The starting design was a 73-residue minibinder that lay with its second and third helices, and the loop between them, against a largely helical surface of RNA polymerase subunit sigma from Myxococcales. All structures and binding outcomes here were computed, not measured experimentally.

Target sequence: MEAATLEQWYALYGYAVHRRCVRLLQSEAEADDALHEVFLRAWRYAHTLEGEEPLPWLYRIADRHCVDLLRRRARHVPSEDVKGPLPEEASAPDTSEQMHLFGQVLSACKERVRDTAVLYYLDELTQDEVAESLGCSRKTVKERLAQFKAVASRLLTGGRAKRGTG

Starting design: DDDDDDDERRRRRRARLRERVDELEDRFRRNGLTASDIAELLNLFLELIVIEDDVGSPSFRIARRLVRSQLRR

Modelled complex:
């Protein structure tokens, strides 16, 4: 089963991309439309994504699209020459903090480990059902789930080390 | 006594995660979840996956339902 699909990218990254669009557009309705356009472009150009991480790439598509929408709404302004720095509030560089750990764990896992975890933890399949769906043994499912948990545990520990209780 | 302390710390951790999940569920019912709430929800879901071996626990079921509702929208 080919699991690297647009549906999985939507499940993994859709909320982060939507949140970014809402921040840029200040409108839930416009952000819903922008989200659809971002993933239509992702579907069309996914084969050109070589070695790049999906979320930063999706953010660039979203930023370009949302900025374009904002410029269209302000089209009656004669000045087209946009020089100078970007707005400070829009340039807050918390990309690593904006990417949720769940997405980071999925990106760090091999495709089959990722697929196994999504089917089991999100789609509520039993381990037997996951094994049938992926054409592997139940033992293989257990091994992949253990790998997912190991990656998750590593990233949770690293991410929580910056809690700062002091 | 050492077993009691270890069990107590595990219980406190699970109780804390349950409280955070219940709070997010309450927010969802009142106002929906903000993007920040969704990021917290996904982190909690990941913590539950690592700490809980039982995907049938009440906290896991609630968190999974909330995650699914946000991802399928």
């Amino acid at each position: 089963m080919e699991a690297a699909t647009l549906e999985q990218w939507y499940a993994l990254y859709g909320y982060a991309v939507h949140r970014r669009c809402v921040r840029l557009l200040q409108s839930e309705a416009e952000a819903d439309d922008a989200l659809h356009e971002v993933f239509l472009r992702a579907w069309r150009y996914a084969h050109t994504l070589e070695g790049e991480e999906p979320l930063p790439w999706l953010y660039r598509i979203a930023d370009r699209h949302c900025v374009d929408l904002l410029r269209r709404r302000a089209r009656h302004v004669p000045s087209e020459d946009v020089k100078g720095p970007l707005p400070e509030e829009a340039s807050a560089p918390d990309t690593s903090e904006q990417m949720h750990l769940f997405g980071q764990v999925l990106s760090a896992c091999k495709e089959r480990v990722r697929d196994t975890a999504v089917l089991y933890y999100l789609d509520e399949l039993t381990q037997d059902e996951v094994a049938e769906s992926l054409g592997c043994s139940r033992k293989t499912v257990k091994e992949r789930l253990a790998q997912f948990k190991a990656v998750a545990s590593r990233l949770l520990t690293g991410g929580r080390a910056k809690r700062g209780t002091g | 006594d050492d077993d009691d302390d270890d069990d107590e710390r595990r219980r406190r951790r699970r109780a804390r995660l349950r409280e955070r999940v219940d709070e997010l569920e309450d927010r969802f019912r009142r106002n929906g979840l903000t993007a920040s709430d969704i990021a917290e929800l996904l982190n909690l879901f990941l913590e539950l996956i690592v700490i809980e071996d039982d995907v049938g626990s009440p906290s896991f079921r609630i968190a999974r339902r909330l995650v699914r509702s946000q991802l399928r929208r």

On the binder's helix 2, Leu42, Phe45, Leu46, Ile49 and Val50 covered a mostly hydrophobic patch that included target Leu101, Phe102, Tyr121, Phe148 and Leu156. In the loop, Val55 rested on target Tyr120 and Tyr121, and Asp53 paired with target Lys149. From helix 3, Arg64 and Arg68 formed salt bridges with target Glu124.

## Round 1: Phe28Tyr and Ala35Glu

Predicted binding after Phe28Tyr and Ala35Glu was better than that of the starting design, and both were kept. Neither new side chain made steady contact, though Ala35 had grazed target Tyr15. The binder shifted, bringing Ile49 against target Lys149, but the contacts did not explain the gain or single out either mutation.

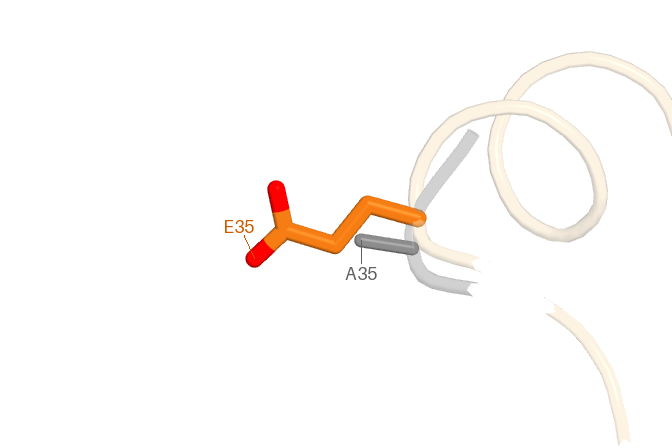
Ala35Glu, with the old binder laid onto the new pose, the old side chain gray and the new orange; target residues, blue in close-ups, are too distant to appear. Only one of the repeated predictions is pictured each time, with dashes for its possible hydrogen bonds; some don't hold up in repeat predictions, and the text doesn't count them.

## Round 2: Leu42Ile

The Leu42Ile variant, modelled with the target, seemed a weaker binder and was dropped. Isoleucine kept leucine's contacts with target His100 and Phe102 and added Leu101, but the binder moved and Ile49 left target Lys149. Branching near the backbone may have fitted poorly here.

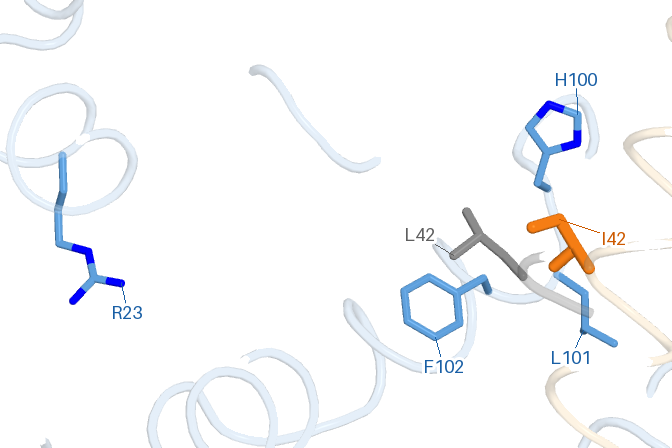
Leu42Ile with target His100, Leu101 and Phe102.

## Round 3: Leu42Ser

Leu42Ser was predicted to outperform the best design so far and was carried forward. Where leucine had leaned on target His100 and Phe102, serine touched Met99 and hydrogen-bonded to the Phe102 backbone. The binder resettled, with Ile38 and Val67 also reaching target Met99. A small polar side chain probably allowed a closer approach to this stretch of backbone.

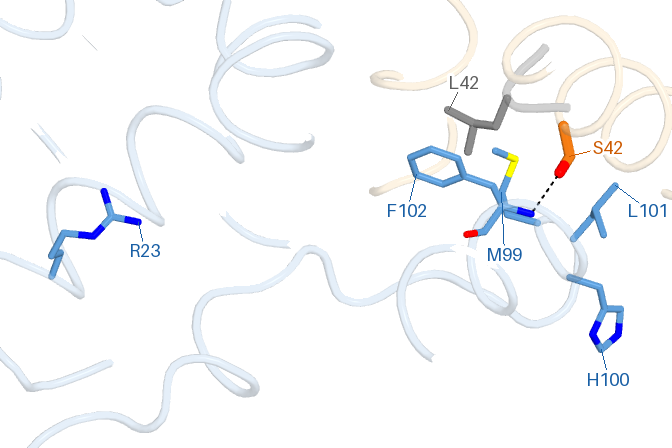
Leu42Ser with target Met99, His100, Leu101 and Phe102.

## Round 4: Arg68Tyr

Computed binding after Arg68Tyr was worse, so arginine stayed. It had hydrogen-bonded to the backbone of target Leu12 and Leu122 and formed a salt bridge with Glu124. Tyrosine merely lay against the two leucines, suggesting that the site favored arginine's charge and hydrogen-bond donors.

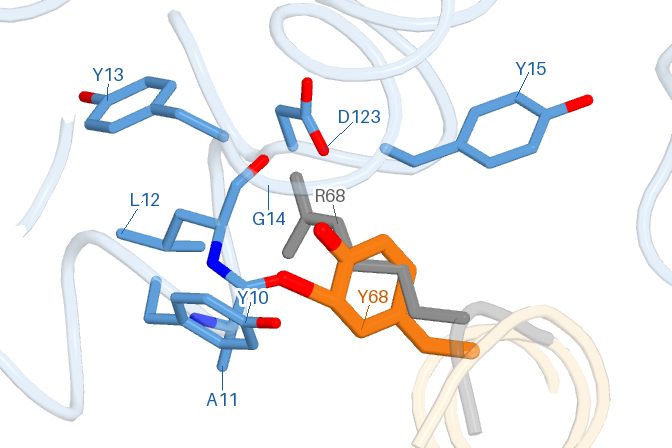
Arg68Tyr with target Leu12, Tyr13 and Asp123.

## Round 5: Ser42Phe

Modelled in the complex, Ser42Phe appeared to bind more weakly and was rejected. The ring contacted target His100 and Phe102, as leucine once had, but could not supply serine's backbone hydrogen bond. Binder Val67 also lost target Met99, consistent with bulk at position 42 preventing a close fit.

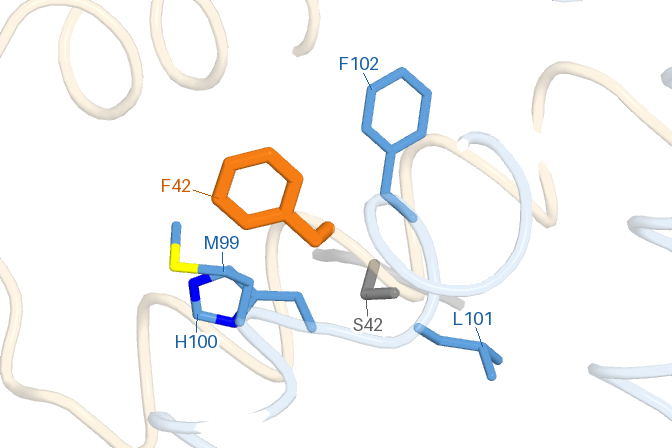
Ser42Phe with target Met99, His100, Leu101 and Phe102.

## Round 6: Leu46Asn and Asp53Tyr

Leu46Asn with Asp53Tyr left the best design so far ahead by a wide predicted margin. The variant could not be placed reliably on the target. Leu46 had nestled among target Leu101, Phe102, Val105 and Leu156, while Asp53 had paired with Lys149. Losing either the hydrophobic packing or the charge pair could have been responsible.

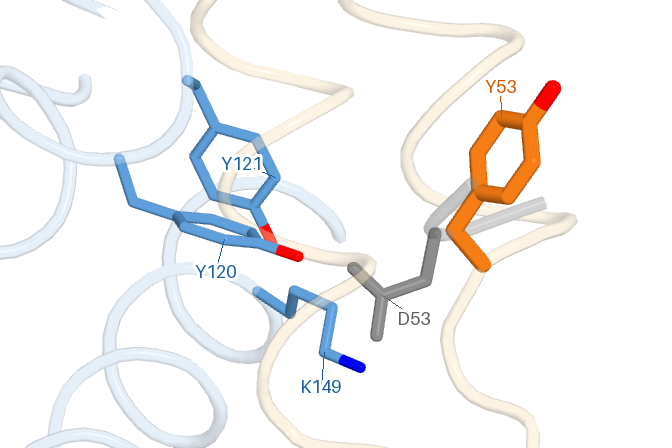
Asp53Tyr, laid onto the earlier pose, with target Tyr120, Tyr121 and Lys149.

## Round 7: Ser69Leu

Predicted binding after Ser69Leu was on par with the best design so far, and serine remained. Neither side chain touched the target consistently. The neighboring Arg68 lost its hold on target Leu12 but gained packing against Leu122, with little apparent net effect.

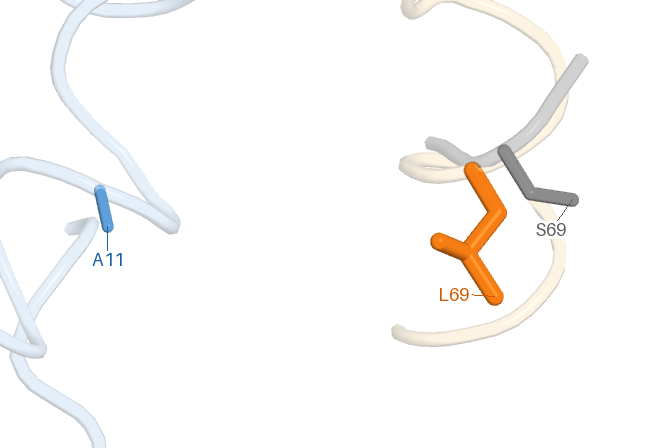
Ser69Leu near target Ala11.

## Round 8: Glu35Asn and Leu46Lys

The variant with Glu35Asn and Leu46Lys was modelled as a far weaker binder, with no dependable pose, and was discarded. Glu35 had only brushed target Gln98, whereas lysine put a charge where Leu46 had met hydrophobic side chains. Burying charge is costly, making Leu46Lys the likelier cause, though it was not tested alone.

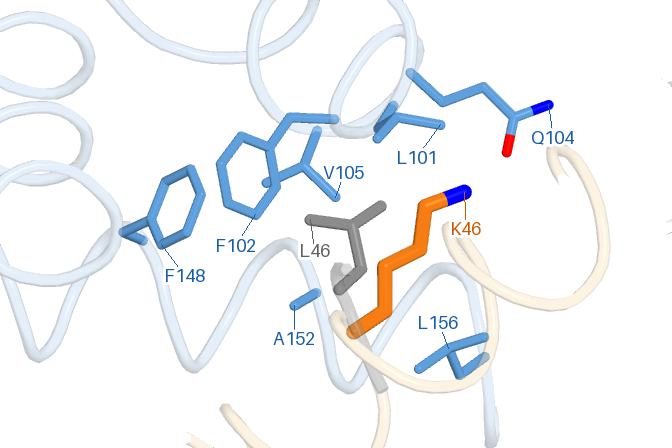
Leu46Lys with target Leu101, Phe102, Val105, Phe148 and Leu156.

## Round 9: Ile38Ala

Ile38Ala was predicted to match the best design so far and was not adopted. Alanine kept isoleucine's contact with target Gln98 but lost Met99. Binder Ala39 gained a backbone hydrogen bond to target Gln98, and Phe45 regained target Tyr121, which may have compensated.

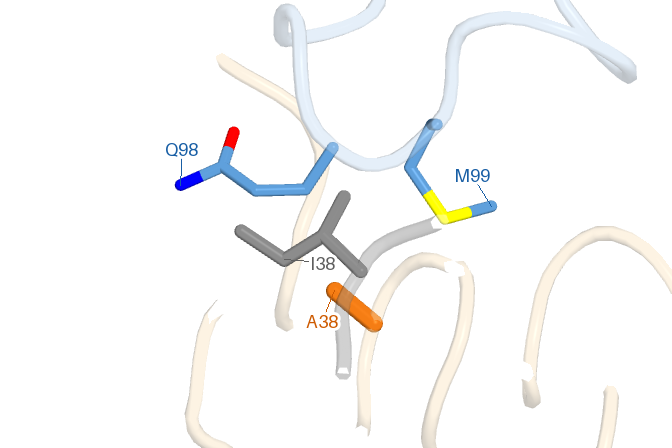
Ile38Ala with target Gln98 and Met99.

## Round 10: Ile38Tyr and Val55Leu

Computed binding after Ile38Tyr and Val55Leu was far worse, and neither was kept. Tyr38 met target His100 instead of Gln98 and Met99, while Leu55 lost valine's seat on target Tyr120 and Tyr121. The binder shifted and Ser42 lost its hydrogen bond. Either larger side chain might have displaced it.

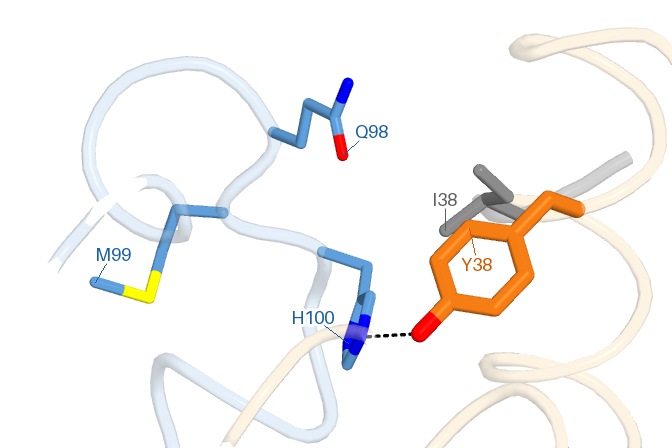
Ile38Tyr with target Gln98, Met99 and His100.

## Round 11: Arg64Leu

In the modelled complex, Arg64Leu seemed a weaker binder and was set aside. Leucine still touched target Leu122 and Glu124 but could not form arginine's salt bridge with the glutamate, and binder Arg68 lost target Leu12. Packing alone apparently did not replace the charge pair.

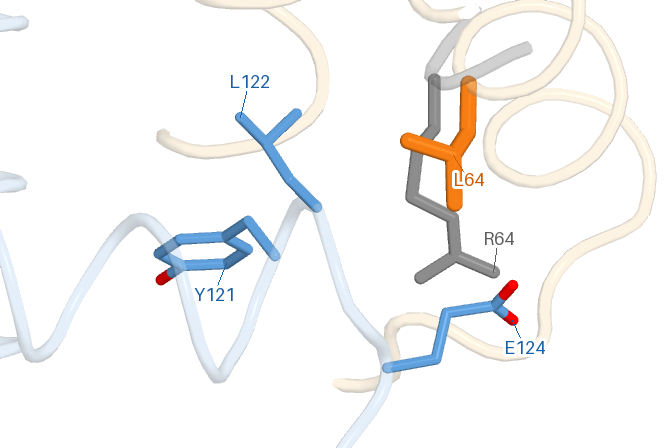
Arg64Leu with target Tyr121, Leu122 and Glu124.

## Round 12: Phe60Trp and Val67Ala

Against Phe60Trp with Val67Ala, the best design so far remained much the better predicted binder. Phe60 had rested on target Tyr121, but tryptophan found no steady partner. Position 67 exchanged target Met99 for Phe102 and Leu122 as the binder shifted, and Ser42 lost its hydrogen bond. The two effects could not be separated.

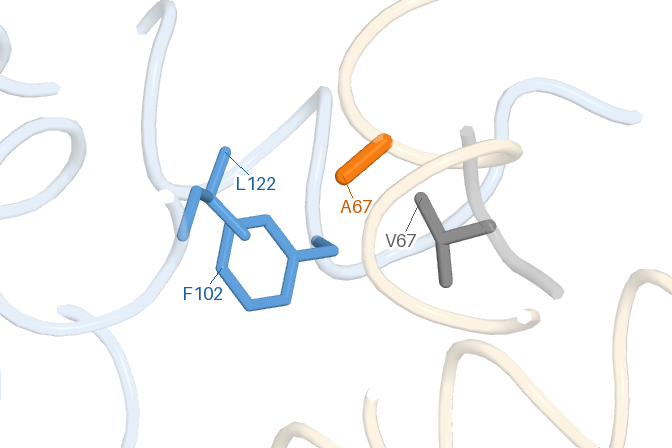
Val67Ala, with the old binder laid onto the new pose, beside target Phe102 and Leu122.

## Round 13: Ile49Tyr and Val50Thr

Predicted binding after Ile49Tyr and Val50Thr was far worse, with no reliable pose, so both were dropped. Ile49 had fitted against target Tyr121, Phe148 and Lys149, and Val50 against Ala152 and Ser153. Tyrosine's bulk, threonine's polar hydroxyl or both may have disrupted this packing.

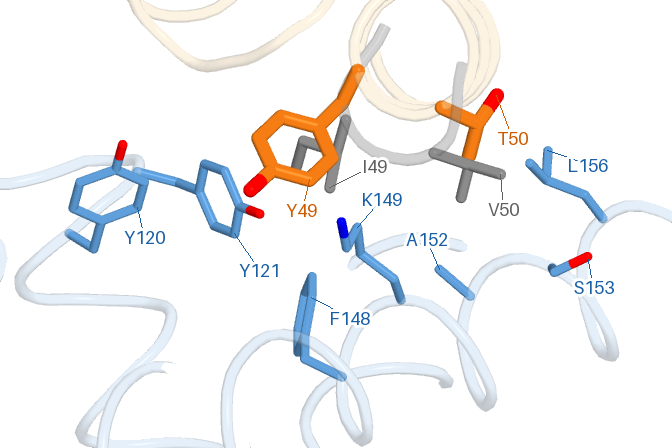
Ile49Tyr and Val50Thr, laid onto the earlier pose, with target Tyr121, Phe148, Lys149, Ala152 and Ser153.

## Round 14: Ser69Ala

The Ser69Ala variant, modelled with the target, seemed a stronger binder and became the best design so far. Alanine just grazed target Ala11, where serine had made no steady contact. Farther away, binder Glu35 gained a hydrogen bond to target His100, and Ile38 and Ala39 settled against that histidine. Alanine favors helices, but so does leucine, which had brought no gain, so the reason remained uncertain.

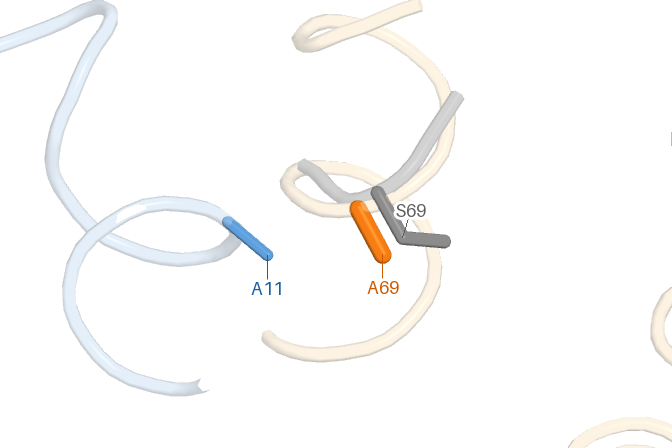
Ser69Ala near target Ala11.

## Round 15: Leu46Thr

With Leu46Thr, the best design so far was predicted to keep its lead, and leucine stayed. Threonine touched target Leu101 and Ala152 but lost Phe102, Val105, Phe148 and Leu156. The binder shifted, pulling Glu35 and Ile38 off target His100. A shorter, more polar side chain probably underfilled the hydrophobic pocket.

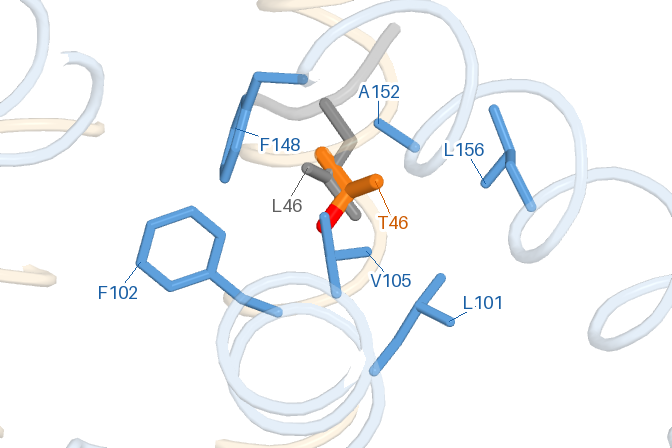
Leu46Thr with target Leu101, Phe102, Val105, Phe148, Ala152 and Leu156.

## Round 16: Val55Leu

Computed binding after Val55Leu alone was far worse, and it was rejected. Leucine again lost target Tyr120 and Tyr121, and the shifted binder gave up hydrogen bonds to target His100 and Met99. The loop seemed to need valine's compact shape, and this mutation could have accounted for the loss in round 10.

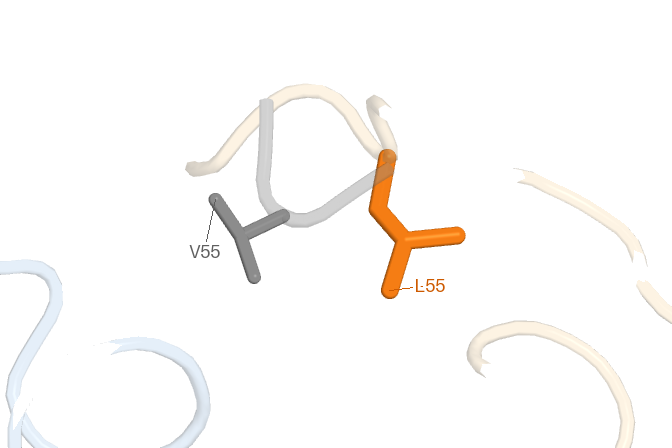
Val55Leu, with the old binder laid onto the new pose and no target residue near enough to draw.

## Round 17: Arg72Ala

As modelled, Arg72Ala seemed no different as a binder and was not adopted. Arginine had hydrogen-bonded to the backbone of target Tyr10 and lain against Tyr10, Ala11 and Gly14. Alanine lost all of this, suggesting that these contacts at the binder's tip contributed little.

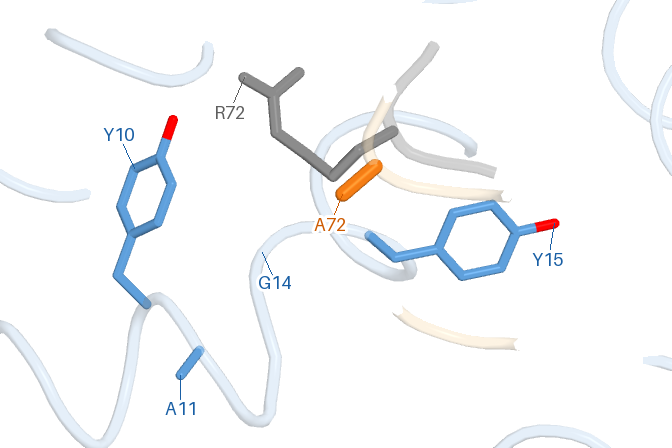
Arg72Ala with target Tyr10, Ala11, Gly14 and Tyr15.

## Round 18: Val55Leu and Arg68Leu

Val55Leu with Arg68Leu fell far behind the best design so far in predicted binding and was discarded. Leu55 kept target Tyr121 but lost Tyr120. Leu68 touched only target Leu122, without arginine's hydrogen bonds or salt bridge, and the binder shifted. Since Val55Leu was very costly alone, the share due to Arg68Leu was unclear.

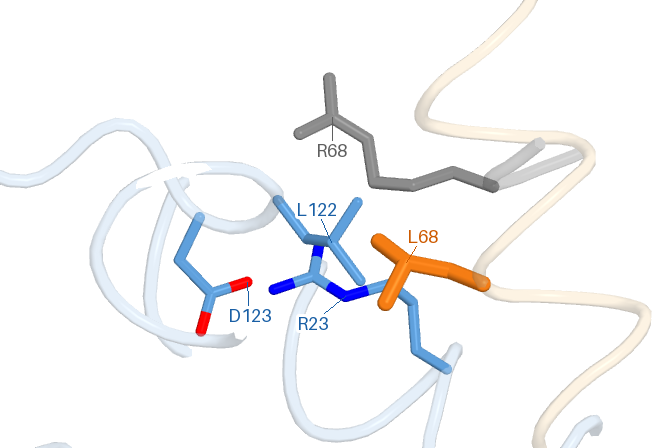
Arg68Leu, with the old binder laid onto the new pose, beside target Arg23, Leu122 and Asp123.

## Round 19: Leu46Thr and Arg65Leu

Predicted binding after Leu46Thr and Arg65Leu was far worse, and neither was kept. In a shifted pose, Thr46 reached only target Leu101, and Leu65 lost arginine's contact with target Leu12. The drop exceeded that for Leu46Thr alone, suggesting that Arg65 mattered, at least alongside a weakened core.

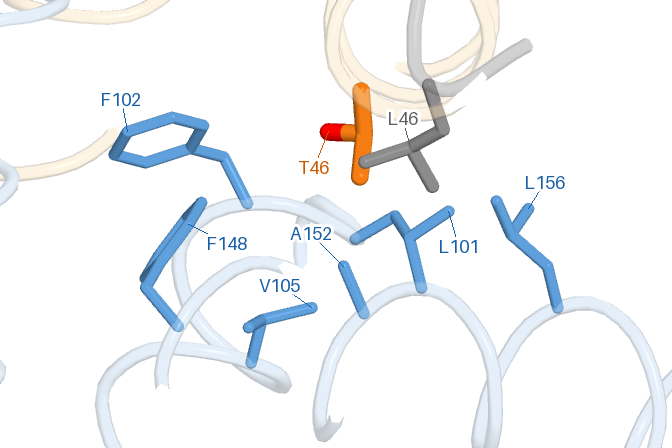
Leu46Thr with target Leu101, Phe102, Val105, Phe148, Ala152 and Leu156.

## The final design

The best design overall came from round 14 and carried Phe28Tyr, Ala35Glu, Leu42Ser and Ser69Ala. It was predicted to bind far better than the start, with a confidently modelled interface.

Final design: DDDDDDDERRRRRRARLRERVDELEDRYRRNGLTESDIAELSNLFLELIVIEDDVGSPSFRIARRLVRAQLRR

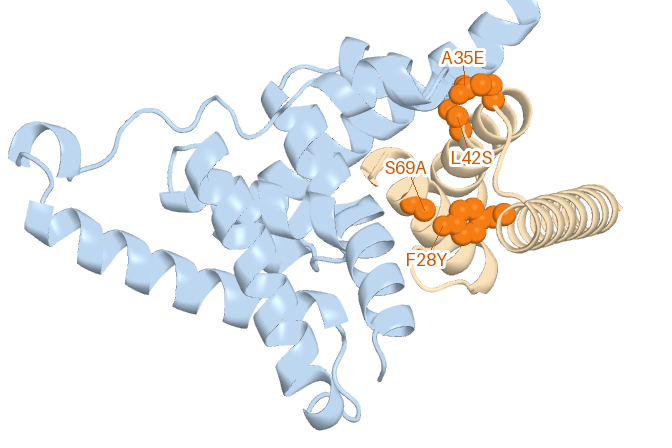
The final complex, with the target pale blue, the binder pale orange and the side chains changed from the start as orange spheres.

## What the target wants

The predictions favored a closely fitted hydrophobic core, with binder Leu46 among target Leu101, Phe102, Val105, Phe148 and Leu156, and compact Val55 against target Tyr120 and Tyr121. Binder Phe45, Ile49, Val50 and Phe60 completed this surface, and Asp53 paired with target Lys149, though none was tested alone.

At binder position 42 they favored a small hydrogen-bonding side chain, with serine finally engaging the backbone of target Met99, Leu101 and Phe102. At positions 64 and 68 they favored arginine, opposite target Glu124. Alanine was preferred at 69, and was tolerated at 38 and 72.

The changes to avoid, by these predictions, were polar or charged residues at 46, bulky hydrophobic ones at 42, leucine at 55, and loss of the positive charge at 64 or 68.